Minibinder changes against a cytidyltransferase-like protein

Target, a cytidyltransferase-like domain-containing protein from unclassified Candidatus Micrarchaeota (possibly one domain of it): MGMDLQEEKELLKRIYLLSMLNEGIDKKEYDKLGSEERLRVELRGDKYFLRDYERKKIKVGLTGGVFDVLHLGHVFTLQKAKERCDLLVVVIASDALALKTKRKLLHTQTYRQRMMQAIKYVDYVLLGGEDRMNALEMISPDLVIFGYDQKPFLHEGKYKIMQIRESMNDDIYKSSRIIKELGY

Starting binder, 67 residues: MKFDDEYSEYYQKMSAKEKVEYLRKSIKLFLQLLKNRGVLNASSFDFIKSYYKELIKLYKKYKKEAQ

Computed backbone of the complex, before any changes:
Amino acid sequence: MGMDLQEEKELLKRIYLLSMLNEGIDKKEYDKLGSEERLRVELRGDKYFLRDYERKKIKVGLTGGVFDVLHLGHVFTLQKAKERCDLLVVVIASDALALKTKRKLLHTQTYRQRMMQAIKYVDYVLLGGEDRMNALEMISPDLVIFGYDQKPFLHEGKYKIMQIRESMNDDIYKSSRIIKELGY
Amino acid sequence: MKFDDEYSEYYQKMSAKEKVEYLRKSIKLFLQLLKNRGVLNASSFDFIKSYYKELIKLYKKYKKEAQ
Repeated sequence: MGMDLQEEKELLKRIYLLSMLNEGIDKKEYDKLGSEERLRVELRGDKYFLRDYERKKIKVGLTGGVFDVLHLGHVFTLQKAKERCDLLVVVIASDALALKTKRKLLHTQTYRQRMMQAIKYVDYVLLGGEDRMNALEMISPDLVIFGYDQKPFLHEGKYKIMQIRESMNDDIYKSSRIIKELGY
Repeated sequence: MKFDDEYSEYYQKMSAKEKVEYLRKSIKLFLQLLKNRGVLNASSFDFIKSYYKELIKLYKKYKKEAQ
């Protein structure tokens, strides 16, 4: 194949997303793939998935949160998360889960998803359910990333765990304090 | 565009005075995103700008109601 590395990664990222969103690529969708894409997948049961060898060529990062009112602090964390992976998936907490942890919530889950989709470092935004483990199983990331002020709730095992400790220079403390006062 | 359906039940139950406070702070934070538009997808800029205008509109509405 005459693809350069970045072109190959973009192709593999598209296949990964198609498979993730549909719990495998069915025969109908497989028949729509080009020859290069078909070479990258294998049949497992009645669905197609990326071959293990191909899947290992991309690093999938996962981060999650409420992200009620987006601000530059969130963007900085997302930029740092994207630097550690080829594909960054963000899971937006459900309204119910957010209210258990935050007590105050300005925006619905679907709106928070739409706002997050506007950030260029984010490759895909998924709506999380009540069980955080369902999204983790569906995404099967290589790296789970927690932001500066998040408490990790997973142990390392199948996934690497990373917490971003960096904050924005200069005025990020002021932004973080305003966010605390709003309860976000 | 109508943005009323994007707000949570918690927000909708707030008094006008409470809404003014949250909207004012949200506008300030959102303006920082707009000043740094290089972090936004180009295709999303019109949506983000429209939402900012809606925040201003809602702020003015509830500021009147809170008097």

The site was largely helical. The binder's N-terminal loop ran along target L105–T108, and its second helix lay against V69–L72, I178 and L182. The following loop met K120 and Y121, and the third helix covered Y111–A118. Throughout, residues numbered up to 67 are the binder's and higher numbers are the target's.

All structures and changes in binding described here were computed, not measured. Each candidate was built from and compared with the reference, the best design so far.

Candidate 1 carried K28V and L33H. K28 had grazed target I178, and L33 had rested against L70 and H71. Predicted binding was much weaker. V28 made no lasting contact, while H33 hydrogen-bonded to the L70 backbone but lost its packing there. A polar ring may be a poor substitute for leucine in this spot.

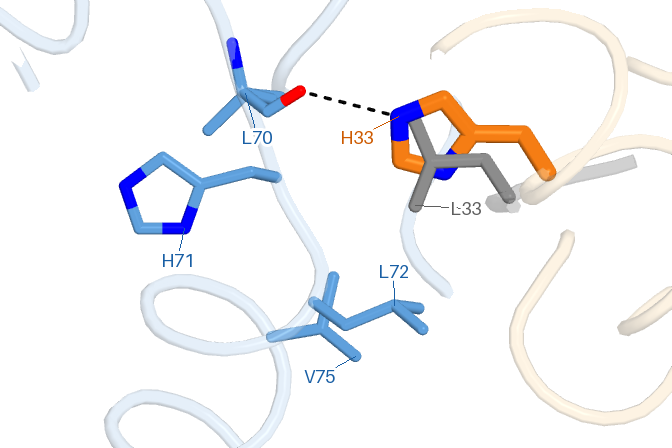
L33H near target L70, H71, L72 and V75, with the old side chain gray, the new one orange and target residues blue. Here and below, any dashes link polar atoms that lie close in one sampled model; the text follows the consensus of the predictions, so the two can differ.

Candidate 2 combined E6L, L29Y, V39H and I48W. E6 had touched target T108 and Y111; L29, V69, H71 and I178; V39, V75, K120 and Y121; and I48, M115 and A118. Predicted binding was about the same, so the reference stayed. H39 added a hydrogen bond to Y121 and W48 reached L70, but Y29 lost I178. The backbone bonds at 6 and 39 survived, which may explain the tolerance.

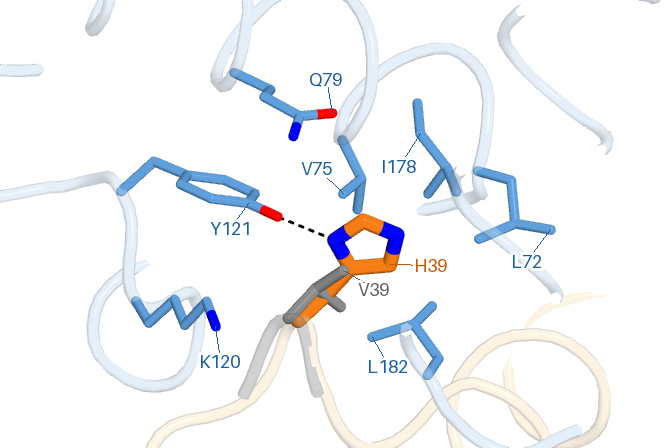
V39H with target V75, K120 and Y121.

Candidate 3 made M1N, K28F, L33Q and F47Y. M1 had been free of the target, K28 near I178, L33 against L70 and H71, and F47 against R114 and M115. It was predicted to bind much worse. F28 met I178 and Y47 hydrogen-bonded to R114, but Q33 kept only a bond to the L70 backbone. The new bonds probably could not repay the lost nonpolar contact.

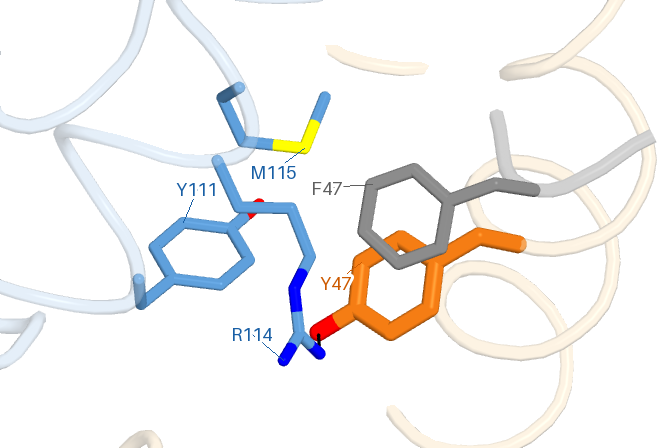
F47Y with target Y111, R114 and M115.

Candidate 4 introduced S8A, L33E, N36G and I48E. S8 had bonded to the backbones of target L105 and L106. L33 had touched L70 and H71; N36, L72; and I48, M115 and A118. The modelled interaction got much weaker. No reliable binding arrangement emerged, so new contacts could not be read. Placing two carboxylates against largely nonpolar surface was a plausible cause.

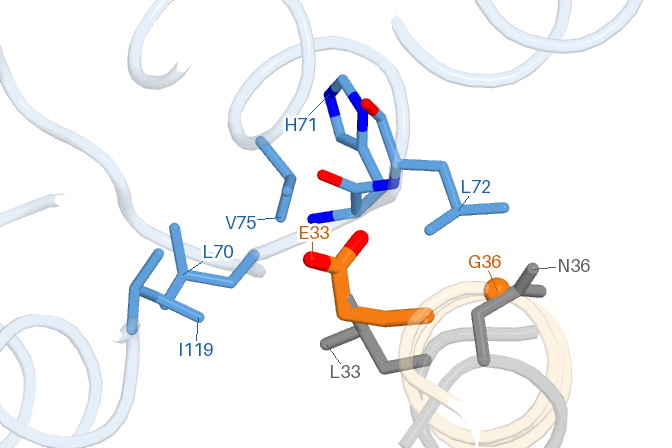
L33E and N36G laid onto the earlier design's pose, near target L70, H71 and L72.

Candidate 5 had Y10D, Y22Q, K25T and V39D. Y10 had touched target K104; Y22, K104, L182 and Y184; K25, L182; and V39, V75, K120 and Y121. Predicted binding hardly moved, and the changes were not kept. D10 hydrogen-bonded to the L105 backbone, Q22 to Y184 and D39 to Y121, while T25 still met L182. These positions seemed to accommodate polar groups that found partners.

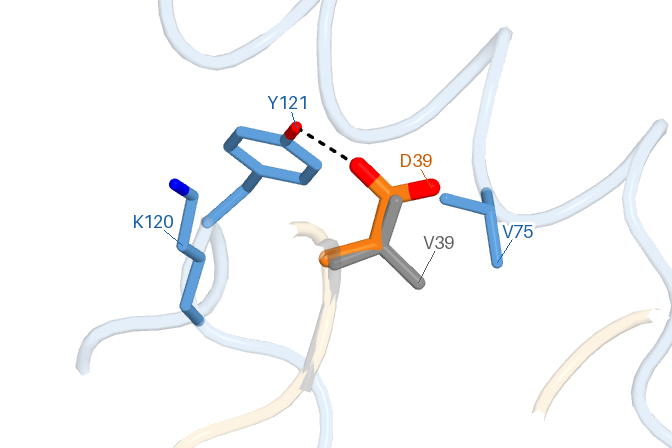
V39D beside target V75, K120 and Y121.

Candidate 6 carried E6D, Y22F, L33R and F47H. E6 had contacted target T108 and Y111, and Y22 had hydrogen-bonded to K104. L33 had covered L70 and H71, and F47 had covered R114 and M115. This was expected to be a much weaker binder. The pose shifted, and although D6 formed a salt bridge with R114, R33 and H47 left their old partners for G73 and A118. Losing both hydrophobic contacts likely outweighed the charge pair.

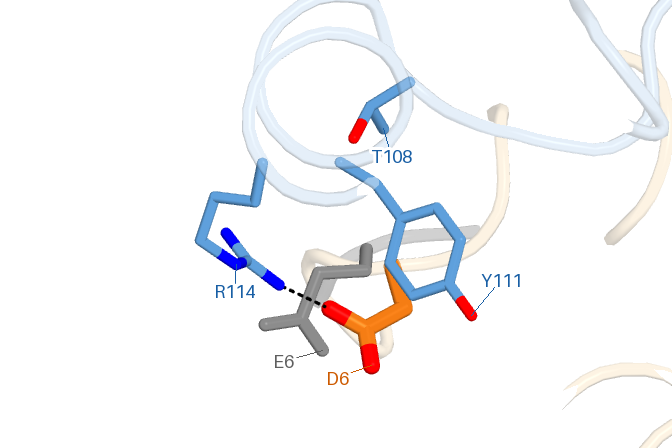
E6D with target T108, Y111 and R114.

Candidate 7 combined M1D, Y7N, L33W and N36V. M1 had no regular partner, Y7 had lain on target L106 and H107, L33 on L70 and H71, and N36 on L72. Predicted binding was far weaker. W33 reached L70, V75 and I119 but lost H71, and N7 and V36 only brushed the target. Position 33 may need leucine's shape as well as its hydrophobicity.

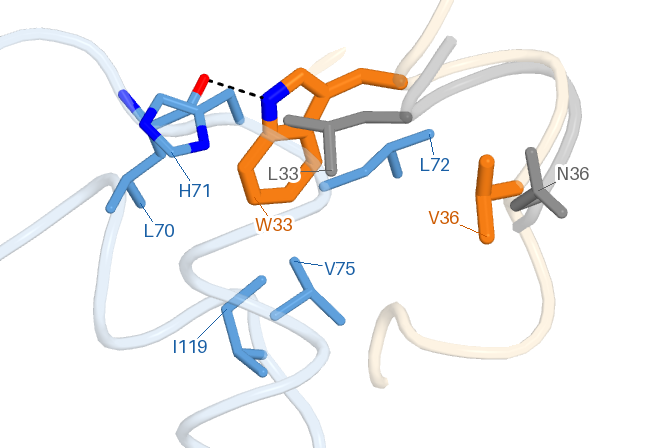
L33W and N36V among target L70, H71, L72, V75 and I119.

Candidate 8 removed two hydroxyls through Y22F and Y51F. These tyrosines had hydrogen-bonded to target K104 and H107, respectively. The modelled interaction was essentially unchanged, and the reference stood. F22 lay against L105, L106 and Y184, and F51 against H107, Y111 and M115. Ring packing apparently made up for the missing bonds.

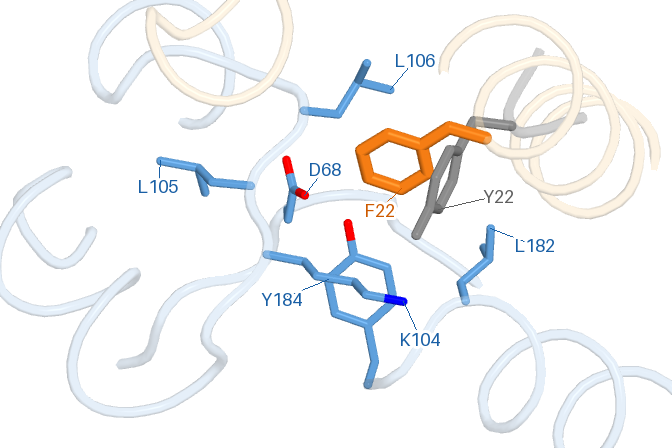
Y22F near target K104, L105, L106 and Y184.

Candidate 9 made Y7Q and Y10V. Y7 had touched target L106 and H107, and Y10 had touched K104. It was predicted to bind better and became the reference. Q7 made only glancing contact, but V10 reached L99, and binder M1 settled onto T110, Y111 and R114. Removing two bulky rings may have let the N-terminal segment seat more closely.

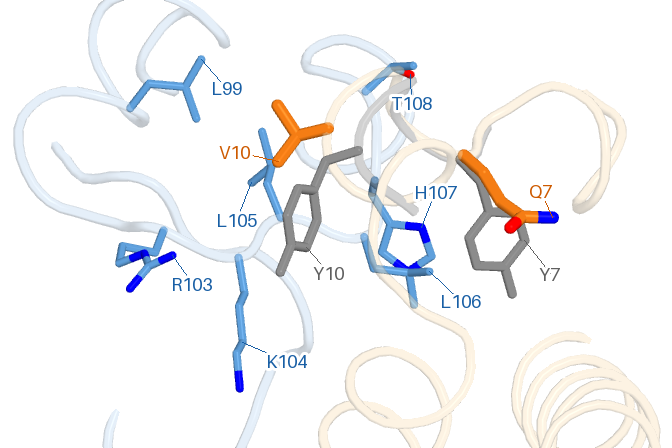
Y10V and Y7Q with target L99 and K104–T108.

Candidate 10 introduced D4F and F30Y. D4 had made no consistent contact, while F30 had sat against target V69 and M115. Predicted binding was weaker. F4 merely brushed Y111, and Y30 bonded to the L70 backbone but lost V69. The ring at 30 may fit too snugly to take an added group.

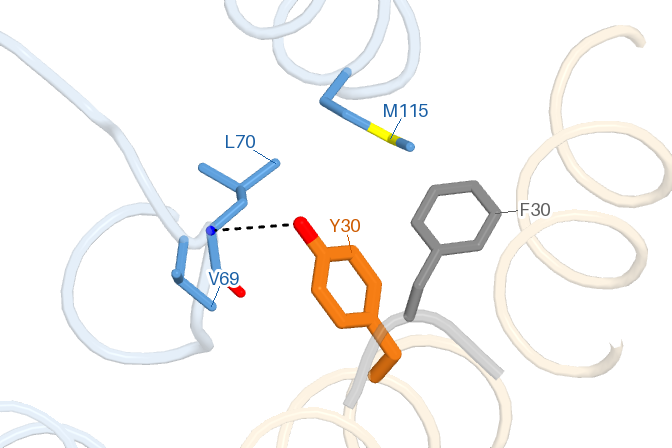
F30Y with target V69, L70 and M115.

Candidate 11 had M14N and Y22D. Both old residues had touched target K104, and in this reference Y22 also met L106 and hydrogen-bonded to D68. The modelled interaction got much weaker. N14 lost contact, and D22 formed a salt bridge with K104 but gave up L106 and D68. Since glutamine had been tolerated at 22, a short acid near D68 or the loss of M14 seemed likelier causes than loss of the ring.

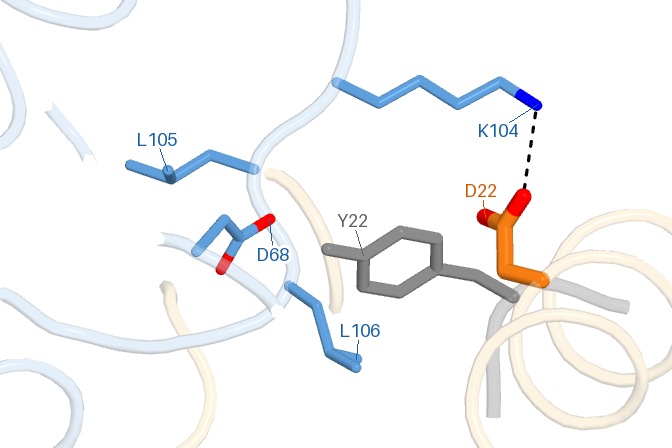
Y22D near target D68, K104 and L106.

Candidate 12 carried L33A and S44A. L33 had nestled among target L70, H71 and V75, and S44 had touched A118. It was expected to be a far weaker binder, and the complex could not be modelled with confidence. Alanine probably left the space at 33 unfilled, though S44A could have contributed.

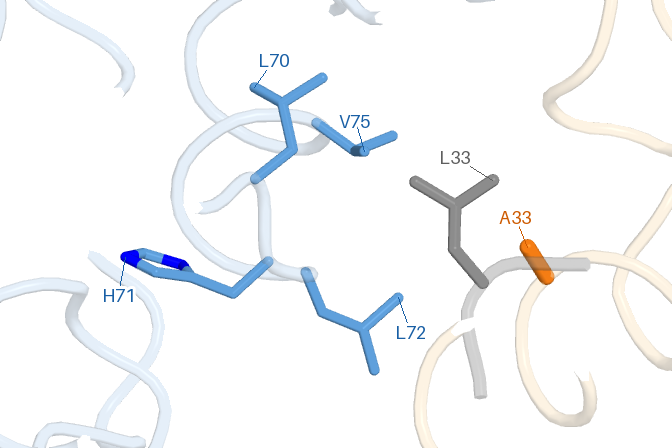
L33A with target L70, H71, L72 and V75.

Candidate 13 combined Q7E, S8Q, K28A and F47Y. Q7 had skimmed target L106 and T108, S8 had bonded to L105 and L106, K28 had been free, and F47 had covered R114 and M115. It was predicted to bind much worse. In a shifted pose, E7 bonded to H107 and Q8 to D95, but Y47 lost M115, binder V10 lost L99, and the L105 hydrogen bond disappeared. The new polar contacts may have come at the cost of overall fit.

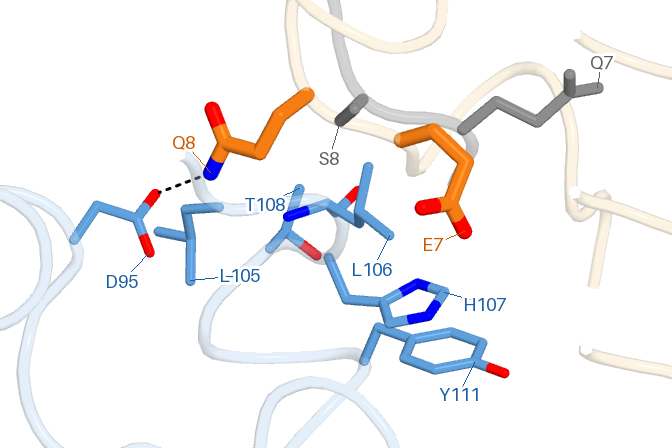
S8Q and Q7E near target D95 and L105–T108, with the old binder laid onto the new pose.

Candidate 14 made E6D, S8Q, S26N and F47D. E6 had hydrogen-bonded to target T108 and T110, and S8 to L105 and L106. S26 had touched V69, and F47 had touched R114 and M115. Predicted binding was much weaker. D6 paired with R114 and Q8 with D95, but the binder moved, N26 left V69 and D47 lost contact altogether. As in candidate 13, a long side chain at 8 and the loss of phenylalanine at 47 were both suspects.

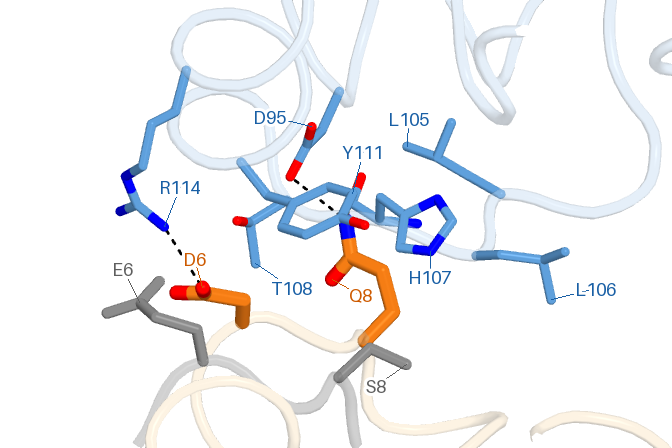
S8Q and E6D near target D95, T108 and R114, with the old binder laid onto the new pose.

Candidate 15 introduced F30W and L40Q. F30 had lain against target V69 and M115, while L40 had lightly touched A118–K120. The modelled interaction got weaker. W30 exchanged V69 for L70, A118 and I119, and Q40 bonded to the backbone at A118, I119 and V122. The pose shifted, costing contacts with T110 and L99, perhaps because the larger ring displaced the binder.

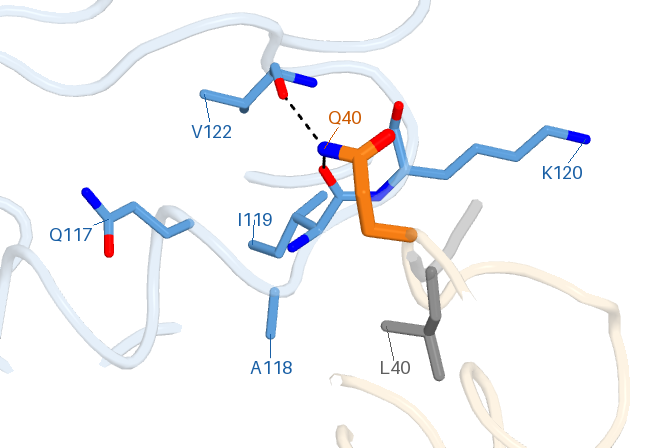
L40Q along target Q117–K120 and V122, with the old binder laid onto the new pose.

Candidate 16 had F3W and L58Y. F3 had rested on target H107 and Y111, and L58 had grazed L106. It was predicted to bind far worse. Neither new ring held a contact, the pose changed, and binder M1 came away from T110 and Y111. The extra bulk may have unseated the N-terminus.

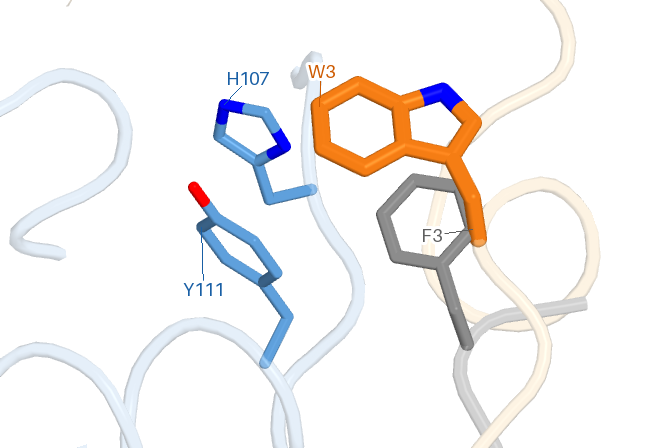
F3W with target H107 and Y111.

Candidate 17 carried E6Y, M14W, E21Y and F30W. E6 had bonded to target T108 and T110, M14 had touched K104, E21 had no partner, and F30 had met V69 and M115. This was expected to be a weaker binder. W14 retained K104 and Y21 stayed free. Y6 kept its backbone bond but lost the side-chain bonds, and W30 lost V69; either loss could have mattered.

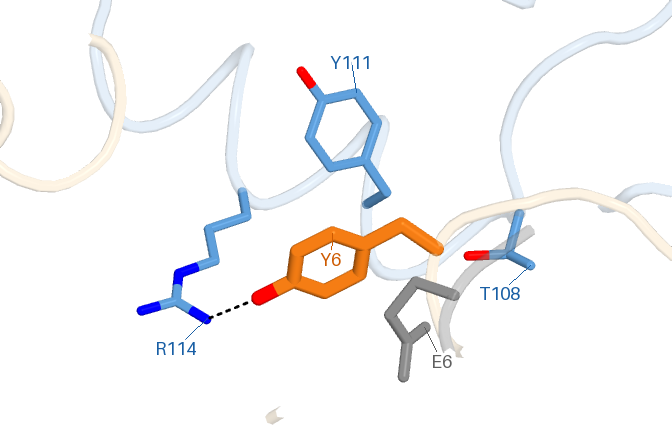
E6Y near target T108, Y111 and R114, with the old binder laid onto the new pose.

Candidate 18 combined S8T, V10F, S44D and I48M. S8 had bonded to target L105 and L106, V10 had touched L99, S44 had met A118, and I48 had covered M115 and A118. Predicted binding was stronger, and all four changes were kept. T8 preserved the bonds while adding contact with H107 and T108, and D44 formed a salt bridge with R114. F10 and M48 kept the same partners. The gain plausibly came from adding contacts with little disturbance, though no change was tested alone.

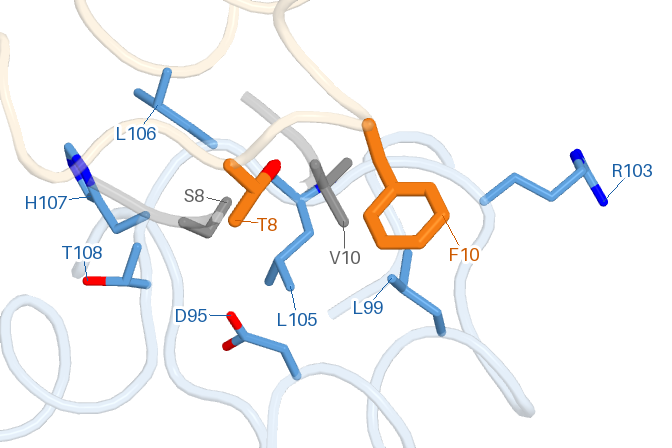
S8T and V10F with target L99 and L105–T108.

Candidate 18 was the best design overall. It differed from the start by Y7Q, S8T, Y10F, S44D and I48M and was predicted to bind much better, with a confidently modelled interface.

Final binder: MKFDDEQTEFYQKMSAKEKVEYLRKSIKLFLQLLKNRGVLNASDFDFMKSYYKELIKLYKKYKKEAQ

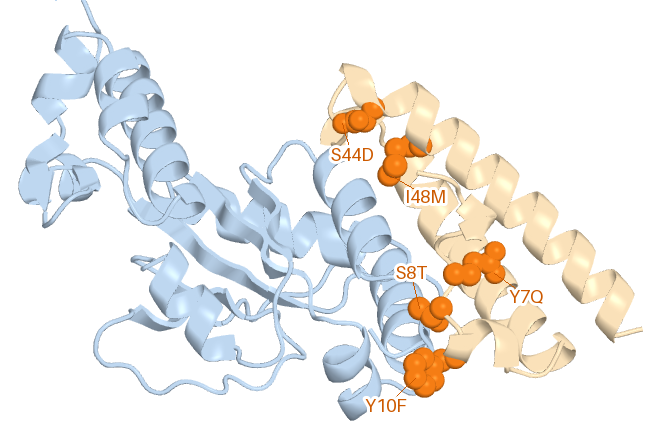
The final complex, with the target pale blue, the binder pale orange and side chains that differ from the start as orange spheres.

The predictions favor a hydrophobic center with closely fitting side chains: leucine at 33 against target L70–L72 and V75, and phenylalanines at 30 and 47 around M115. Every candidate that replaced one of these had weaker predicted binding, although always alongside other changes.

Around that center, they favor backbone hydrogen bonds from binder 6 and 8 to target T108 and L106, and from 39 and 41 to K120 and A118. Position 8 appears to suit a small hydroxyl side chain, 10 a nonpolar one reaching L99, 44 an acid facing R114, and 48 a hydrophobic one over M115. M1 and F3 cover Y111, and M14 meets K104. Position 39 tolerated polar replacements, and the hydroxyls at 22 and 51 seemed dispensable.

The predictions argue against larger rings at 3 and 30, glutamine at 8, a short acid at 22, and new hydrogen bonds or salt bridges gained at the expense of nonpolar packing.